# Designing a minibinder for a Flavobacteriaceae carboxypeptidase family protein

The target was a carboxypeptidase family protein from Flavobacteriaceae: MQKEPSVIKSILMSLVVICFCQQLHCQNVLEGIYSSLAPNQEAYNYFEFSKNGTFEYHSGASLGDDVYGKGHYLIKNDSLILDYDLTELQVNTFHKYKTYYNSLDSIKVKVTVFDQRKRKLFNVSVFDPKGKRGTLTNDEGNAVLNFEKEEGYQTIIVSNVCCGNYSLNINTQLNYEITVYLPEEPITPTTIKYETTKYEILEQNNNQVKLKDGDQIINFLKL

The starting binder was this 63-residue design: MEITEEDKRIIREVLPDEPGVEILSAEHDRDQEDPRGDLYDKVTFLVRPAKGKPFNVTVDFQV

Modelled complex:
């Protein structure tokens, strides 16, 4: 049985095409914070893009967001299409964490509290219900508790008027840096929701994206 | 059980120069989703202390 050499060439050509398409697909993704304003001022105007096809938009100043939106983006035919379909997404409280180990006799548990627009929250209660020990988050959203190192687990509660109690279990042999994300507080910025915005992409590279909206050209620099 | 250069950088954050501690393995769980749908990576190191049983050290990284 003999196969034509052209079958092998066809397979190789198909592989090359697949690799080329994959490279083009990777170019249709953004990652990071892109700002139209310099970082050395109080005002801000930026997008944060994720590789999973989501984005956030933030505009505001020292008092926080004046305008906020969240959704999915798509880059197609040199256009950036923003669909603000996630702006009102709120979920129950959740956390992420990092542990580290040292040989000290005590552990440190640092809790940083955000809302779900990633703003740091001041004056959130963080406490150990059994040991009657607790503190409030500071201006940077941080609270620190210390425990004796021991085998087992310890409960820590993060409490806020909006959201009730959120329980965390920690391994009392490890140090923690925990980030907690609470639902958004009642006072909110102007939101962009239930709309689609389209920009023409004039230039895109590792450090910038230049967008055209009608006759306006806006340069966003990656921070 | 191979420790990458990326792993070495992360290890310095989670095991800041503790003597007698040995890293046995690293497990990467990439493209995890939080409840908001935002991506993060997770790395878990199996660590052997100078005395005692091995334990896991975990890091969630925002992507």
């Amino acid at each position: 049985m003999q196969k034509e050499p052209s079958v092998i060439k066809s397979i190789l050509m198909s592989l090359v095409v697949i690799c080329f398409c994959q490279q083009l697909h990777c170019q249709n993704v953004l990652e990071g914070i892109y700002s139209s304003l310099a970082p050395n001022q109080e005002a801000y105007n930026y997008f944060e893009f994720s590789k999973n096809g989501t984005f956030e938009y933030h505009s505001g100043a020292s008092l926080g967001d004046d305008v906020y939106g969240k959704g999915h983006y798509l880059i197609k035919n040199d256009s950036l299409i923003l669909d603000y379909d996630l702006t009102e997404l709120q979920v129950n409280t959740f956390h992420k964490y990092k542990t580290y180990y040292n040989s000290l006799d005590s552990i440190k548990v640092k809790v940083t509290v955000f809302d779900q627009r990633k703003r740091k929250l001041f004056n959130v209660s963080v406490f150990d219900p059994k040991g009657k020990r607790g503190t409030l988050t500071n201006d940077e959203g941080n609270a620190v508790l210390n425990f004796e190192k021991e085998e087992g687990y310890q409960t820590i509660i993060v409490s806020n008027v909006c959201c009730g109690n959120y329980s965390l279990n920690i391994n009392t042999q490890l140090n923690y840096e925990i980030t907690v994300y609470l639902p958004e507080e009642p006072i909110t910025p102007t939101t962009i929701k239930y709309e689609t915005t389209k920009y023409e992409i004039l230039e895109q590279n590792n450090n910038q994206v230049k967008l055209k909206d009608g006759d306006q050209i806006i340069n966003f620099l990656k921070l | 059980m191979e420790i990458t250069e990326e792993d070495k950088r992360i290890i310095r954050e989670v095991l800041p120069d503790e003597p007698g501690v040995e890293i046995l393995s690293a497990e990467h769980d990439r493209d995890q989703e939080d409840p908001r749908g935002d991506l993060y990576d997770k790395v878990t190191f199996l660590v052997r202390p100078a005395k005692g049983k091995p334990f896991n050290v975990t890091v969630d990284f925002q992507v």

Every structure and outcome here was predicted by computation, and none was measured.

Step 1. E18Q/T58W changed a binder loop glutamate that touched target N102 and hydrogen-bonded to S103, plus a fourth-strand threonine that lay against target Y97 and paired with the T99 backbone. By the model, binding became far less likely, and the starting design remained the reference, the best so far. The variant could not be placed reliably, and neither substitution could be blamed alone.

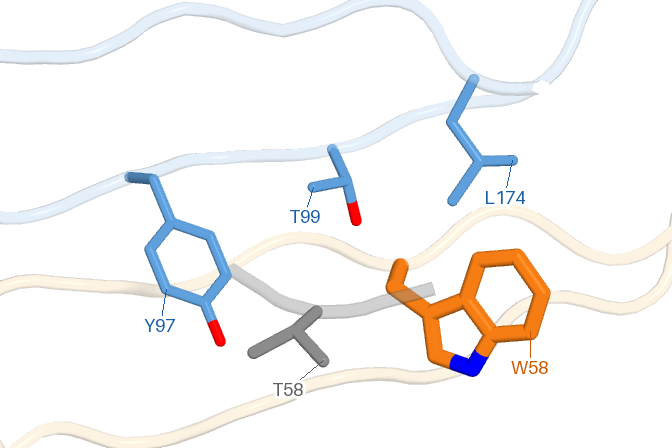
T58W beside target Y97, T99 and L174, with the old side chain gray, the new one orange and target residues blue. In every panel, a dashed line is a polar contact in that particular model; the description keeps to bonds found in a majority of the models.

Step 2. E18N alone replaced the glutamate beside target N102 and S103. The model judged this design far less likely to bind, and it was dropped. No dependable pose emerged, but the loop may have needed glutamate's reach, its charge or both.

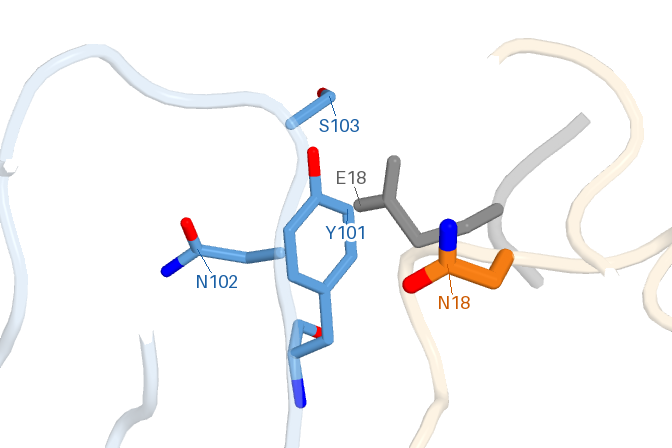
E18N near target Y101, N102 and S103.

Step 3. E18N/D38H combined that loop substitution with one at a third-strand aspartate, which formed a salt bridge with target K70. Predicted binding was again far less likely than for the reference. The binder's placement stayed uncertain, and histidine evidently did not rescue E18N.

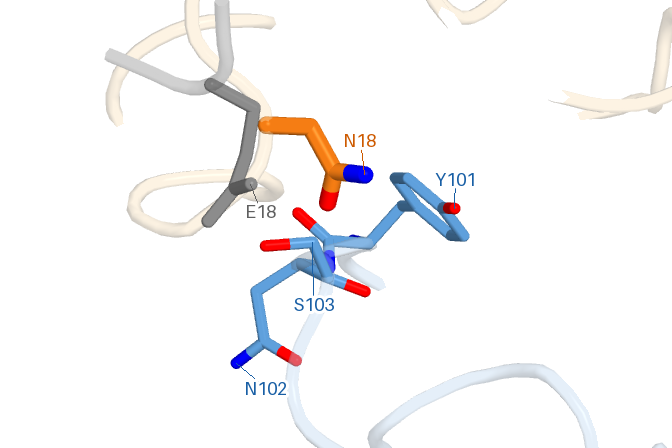
E18N near target Y101, N102 and S103, with the variant overlaid on the earlier design's pose.

Step 4. In D29E/R36L/K42R/V59S, the loop residue R36 had touched target F94 and Q116 and sat near K70. On the binder's strands, D29 had no lasting contact, K42 grazed target Y97, and V59 touched target K98. The model found the variant more likely to bind, making it the reference. L36 kept the packing and made a backbone hydrogen bond to target K70, S59 bonded to the target's T99 backbone, and binder F61 met target K98. Relieving repulsion between arginine and lysine may have helped, though no substitution was isolated.

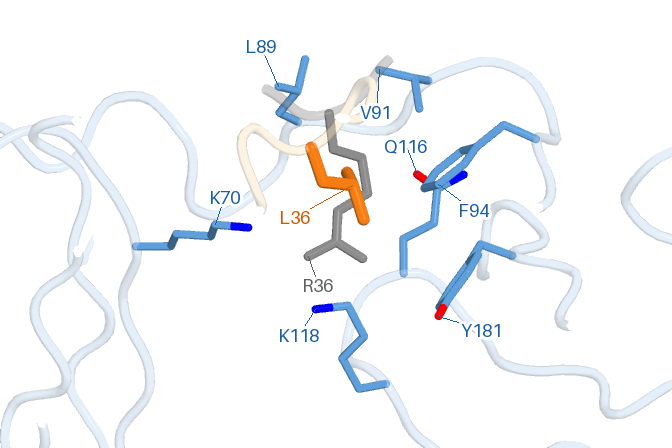
R36L among target residues including K70, V91, F94 and Q116.

Step 5. P49V replaced a third-strand proline that only brushed target Y101. Binding became more likely in the model, and the substitution was kept. Valine rested against that ring, plausibly because its branched, nonpolar side chain suited both the strand and an aromatic neighbor. Binder P16 also gained contacts with target Y101 and N102, while binder L15 and E18 lost some of theirs.

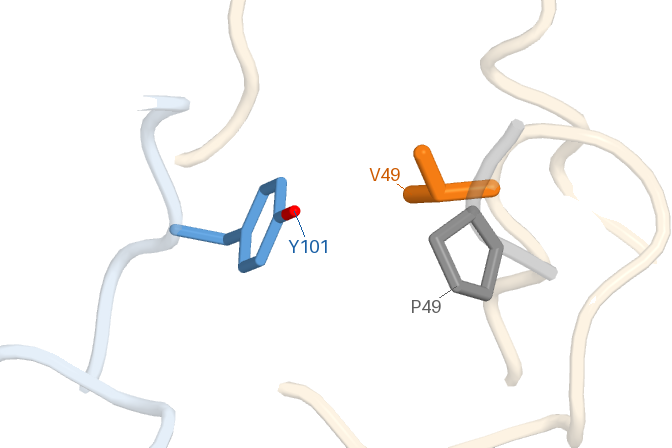
P49V beside target Y101.

Step 6. T58V/Q62D altered the fourth strand, where T58 lay against target Y97 and Q62 hardly reached target K96. This pair was predicted to be more likely to bind and joined the reference. V58 preserved the packing and the backbone bonds to target T99, while D62 formed a salt bridge with K96. The new charge pair or the less polar surface against Y97 could have explained the gain.

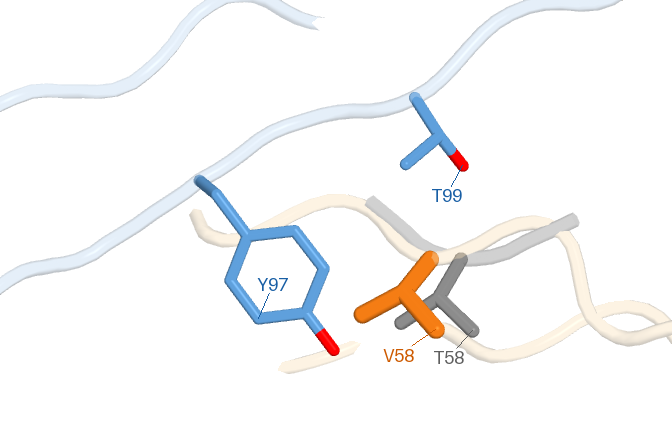
T58V beside target Y97 and T99.

Step 7. D60E lengthened a fourth-strand aspartate that touched target K96 and Y97 and hydrogen-bonded to the Y97 backbone. The modelled likelihood of binding hardly moved, so the reference stood. Glutamate made the same contacts, suggesting room for either acid, although binder F61 lost touch with target K98.

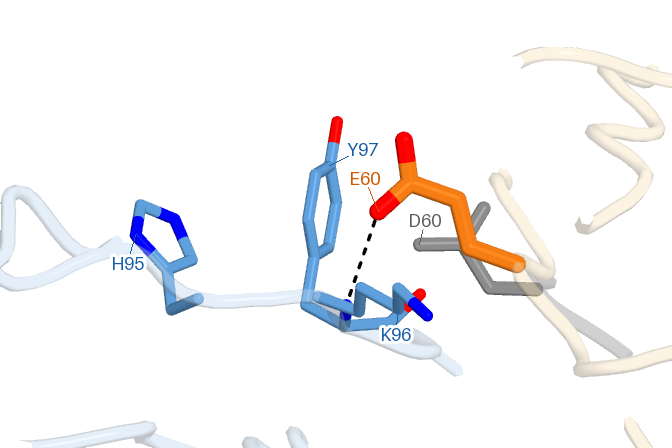
D60E beside target H95, K96 and Y97.

Step 8. V14F/Y40Q changed a helix valine, which touched target Y100 and shared a backbone hydrogen bond with Y101, and a third-strand tyrosine lying against target K96. The result was far less likely to bind, by the model, and was discarded. F14 touched target K98 and Y100 but lost the backbone bond, while Q40 added a hydrogen bond to K96. The bulky ring may have displaced the helix, though losing the tyrosine could also have mattered.

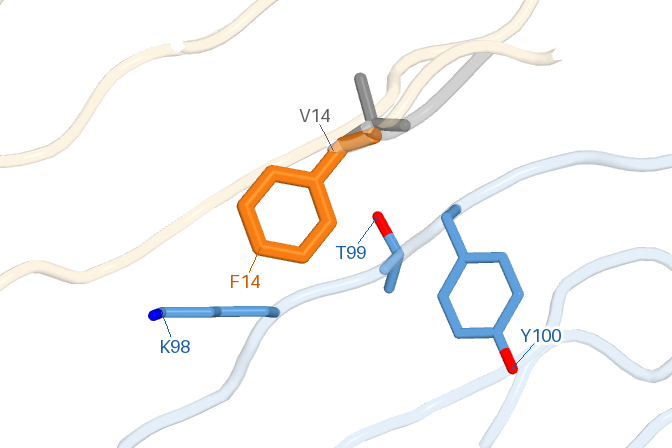
V14F near target K98, T99 and Y100.

Step 9. S59H replaced a fourth-strand serine that by now only skimmed target Y97 and K98. The model made binding far less likely, and serine stayed. Histidine settled against K98 while binder F61 lost its contact there, so the larger side chain perhaps crowded the paired strands.

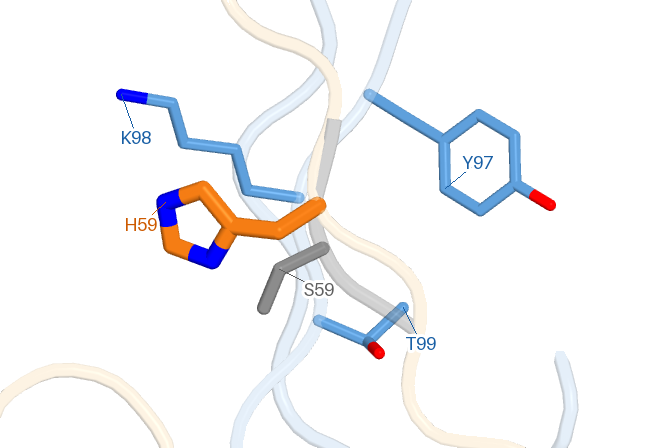
S59H beside target Y97, K98 and T99.

Step 10. P16Q/R42L exchanged a loop proline resting on target Y101 and N102 and a third-strand arginine grazing target Y97. With predicted binding far less likely, neither was retained. Q16 touched target Y100 instead, L42 had no stable partner, and binder V14 and D60 lost packing against target Y100 and Y97, respectively. Proline's rigidity may have organized the loop, but the two effects could not be separated.

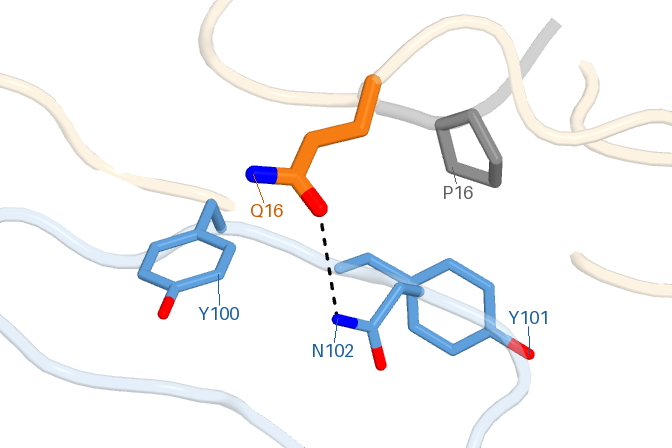
P16Q near target Y100, Y101 and N102.

Step 11. D34V/P35Y changed two neighbors that touched target F94. Second-strand D34 also formed a salt bridge with target K96, and loop residue P35 met target V91. The model rated the pair less likely to bind, leaving the reference in place. Y35 hydrogen-bonded to the target backbone at L89 and Q90, but the salt bridge vanished and binder L36 came away from V91 and F94. Those losses probably outweighed the new bonds.

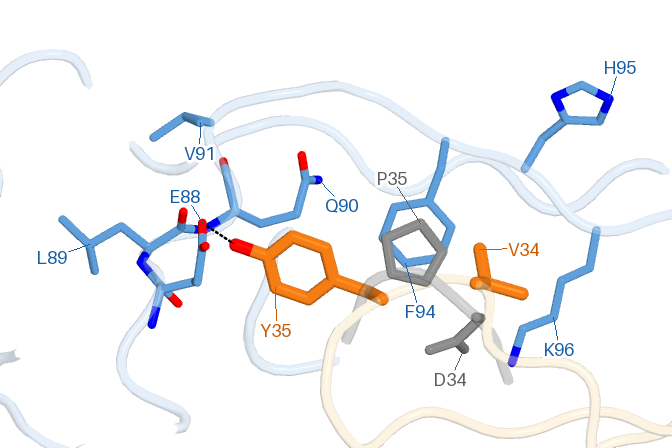
D34V/P35Y among target residues including L89, Q90, V91, F94 and K96.

Step 12. E18T replaced the loop glutamate, whose remaining contact was a hydrogen bond to target S103. Binding was less likely according to the model, so glutamate stayed. Threonine leaned on target Y101 and gave up that bond, again suggesting a need for a long, acidic side chain.

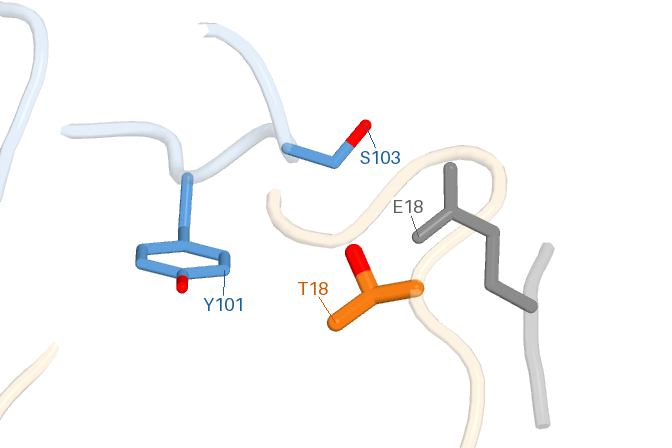
E18T near target Y101 and S103.

Step 13. D60Q put a neutral amide in place of the aspartate against target K96 and Y97. This variant came out less likely to bind in the model and was set aside. Glutamine kept the same contacts, so these did not explain the drop. Since glutamate had been tolerated, negative charge near K96 probably mattered.

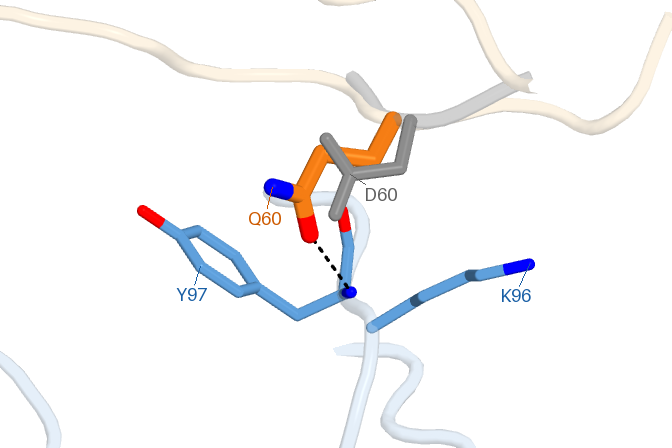
D60Q beside target K96 and Y97.

Step 14. F61V shrank the fourth-strand phenylalanine that lay against target K98. The model considered binding about equally likely, and the reference was unchanged. Valine made no persistent contact, but K98 gained a salt bridge with binder E13 and packing from binder V14, which may have compensated.

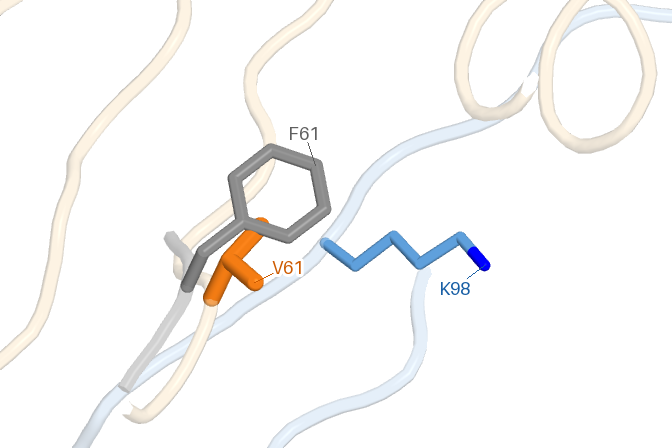
F61V near target K98.

Step 15. V58W enlarged the fourth-strand valine that touched target Y97 and paired with the T99 backbone. By the model, the design was far less likely to bind, and valine remained. Tryptophan kept the backbone bonds and added packing against target T99 and L174, but binder V14 and P16 lost their packing on target Y100 and Y101, respectively. Accommodating the large ring apparently disturbed the fit elsewhere.

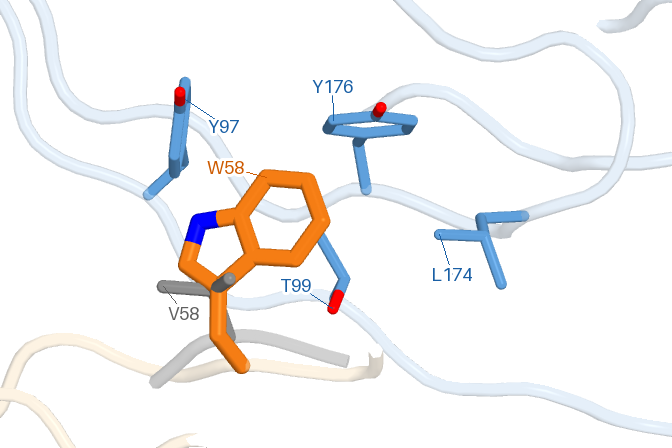
V58W among target Y97, T99, L174 and Y176.

Step 16. V14T introduced a hydroxyl at the helix position touching target Y100 and bonded to the Y101 backbone. Predicted binding was about as likely as before, and the reference kept valine. Threonine preserved both contacts, suggesting that a small, branched shape counted for more than being strictly nonpolar.

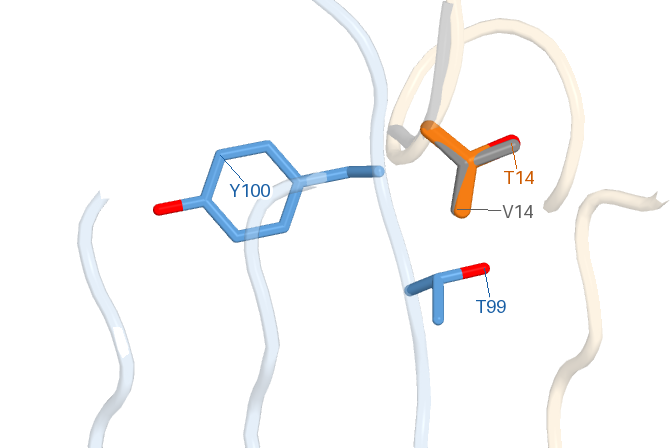
V14T beside target T99 and Y100.

Step 17. R12K swapped a helix arginine that had no sustained contact with the target. The model saw essentially no change in the likelihood of binding, and the substitution was not adopted. Lysine found no partner either, as might be expected when one positive residue replaces another outside the interface.

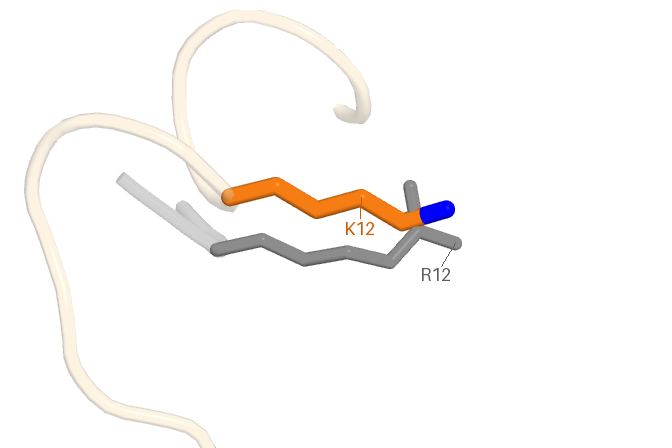
R12K, with no target residue near enough to be shown.

The best design came from step 6 and carried D29E/R36L/K42R/P49V/T58V/V59S/Q62D. By the model, it was far more likely to bind than the start, and its interface was confidently predicted.

Its sequence was: MEITEEDKRIIREVLPDEPGVEILSAEHERDQEDPLGDLYDRVTFLVRVAKGKPFNVVSDFDV

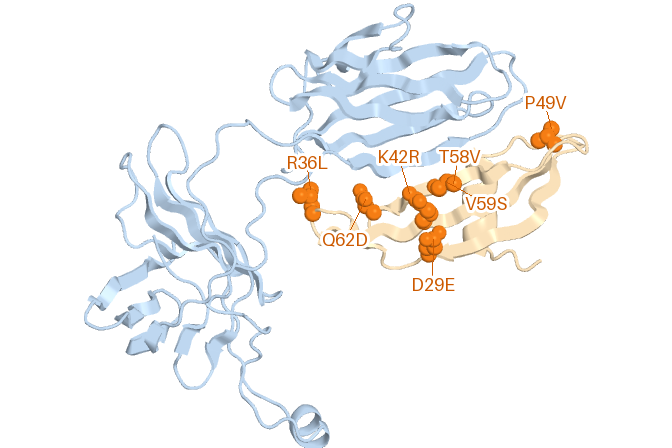
The whole final complex, with the target pale blue, the binder pale orange and side chains that differ from the start as orange spheres.

For this target, the predictions favored a binder strand paired with the backbone of target Y97 and T99 through positions 60 and 58, with compact side chains at 58 and 59. They also favored acids around target K96: aspartate at binder positions 34 and 62, both tested only in combination, and either acid at 60.

Around target Y100 through S103, the preferred binder residues were valine or threonine at 14, proline at 16, glutamate at 18 and valine at 49. Binder P35 and L36 covered the nonpolar patch at target V91 and F94. Binder Y40 lay against target K96, and binder F55, never varied, against target Y101 and L174.

The predictions argued against tryptophan at binder position 58, histidine at 59 and neutral replacements at 18 or 60, and more tentatively against a large ring at 14 or positive charge at 36. Added contacts were a poor guide on their own, since several variants gained some while disturbing the fit the binder already had.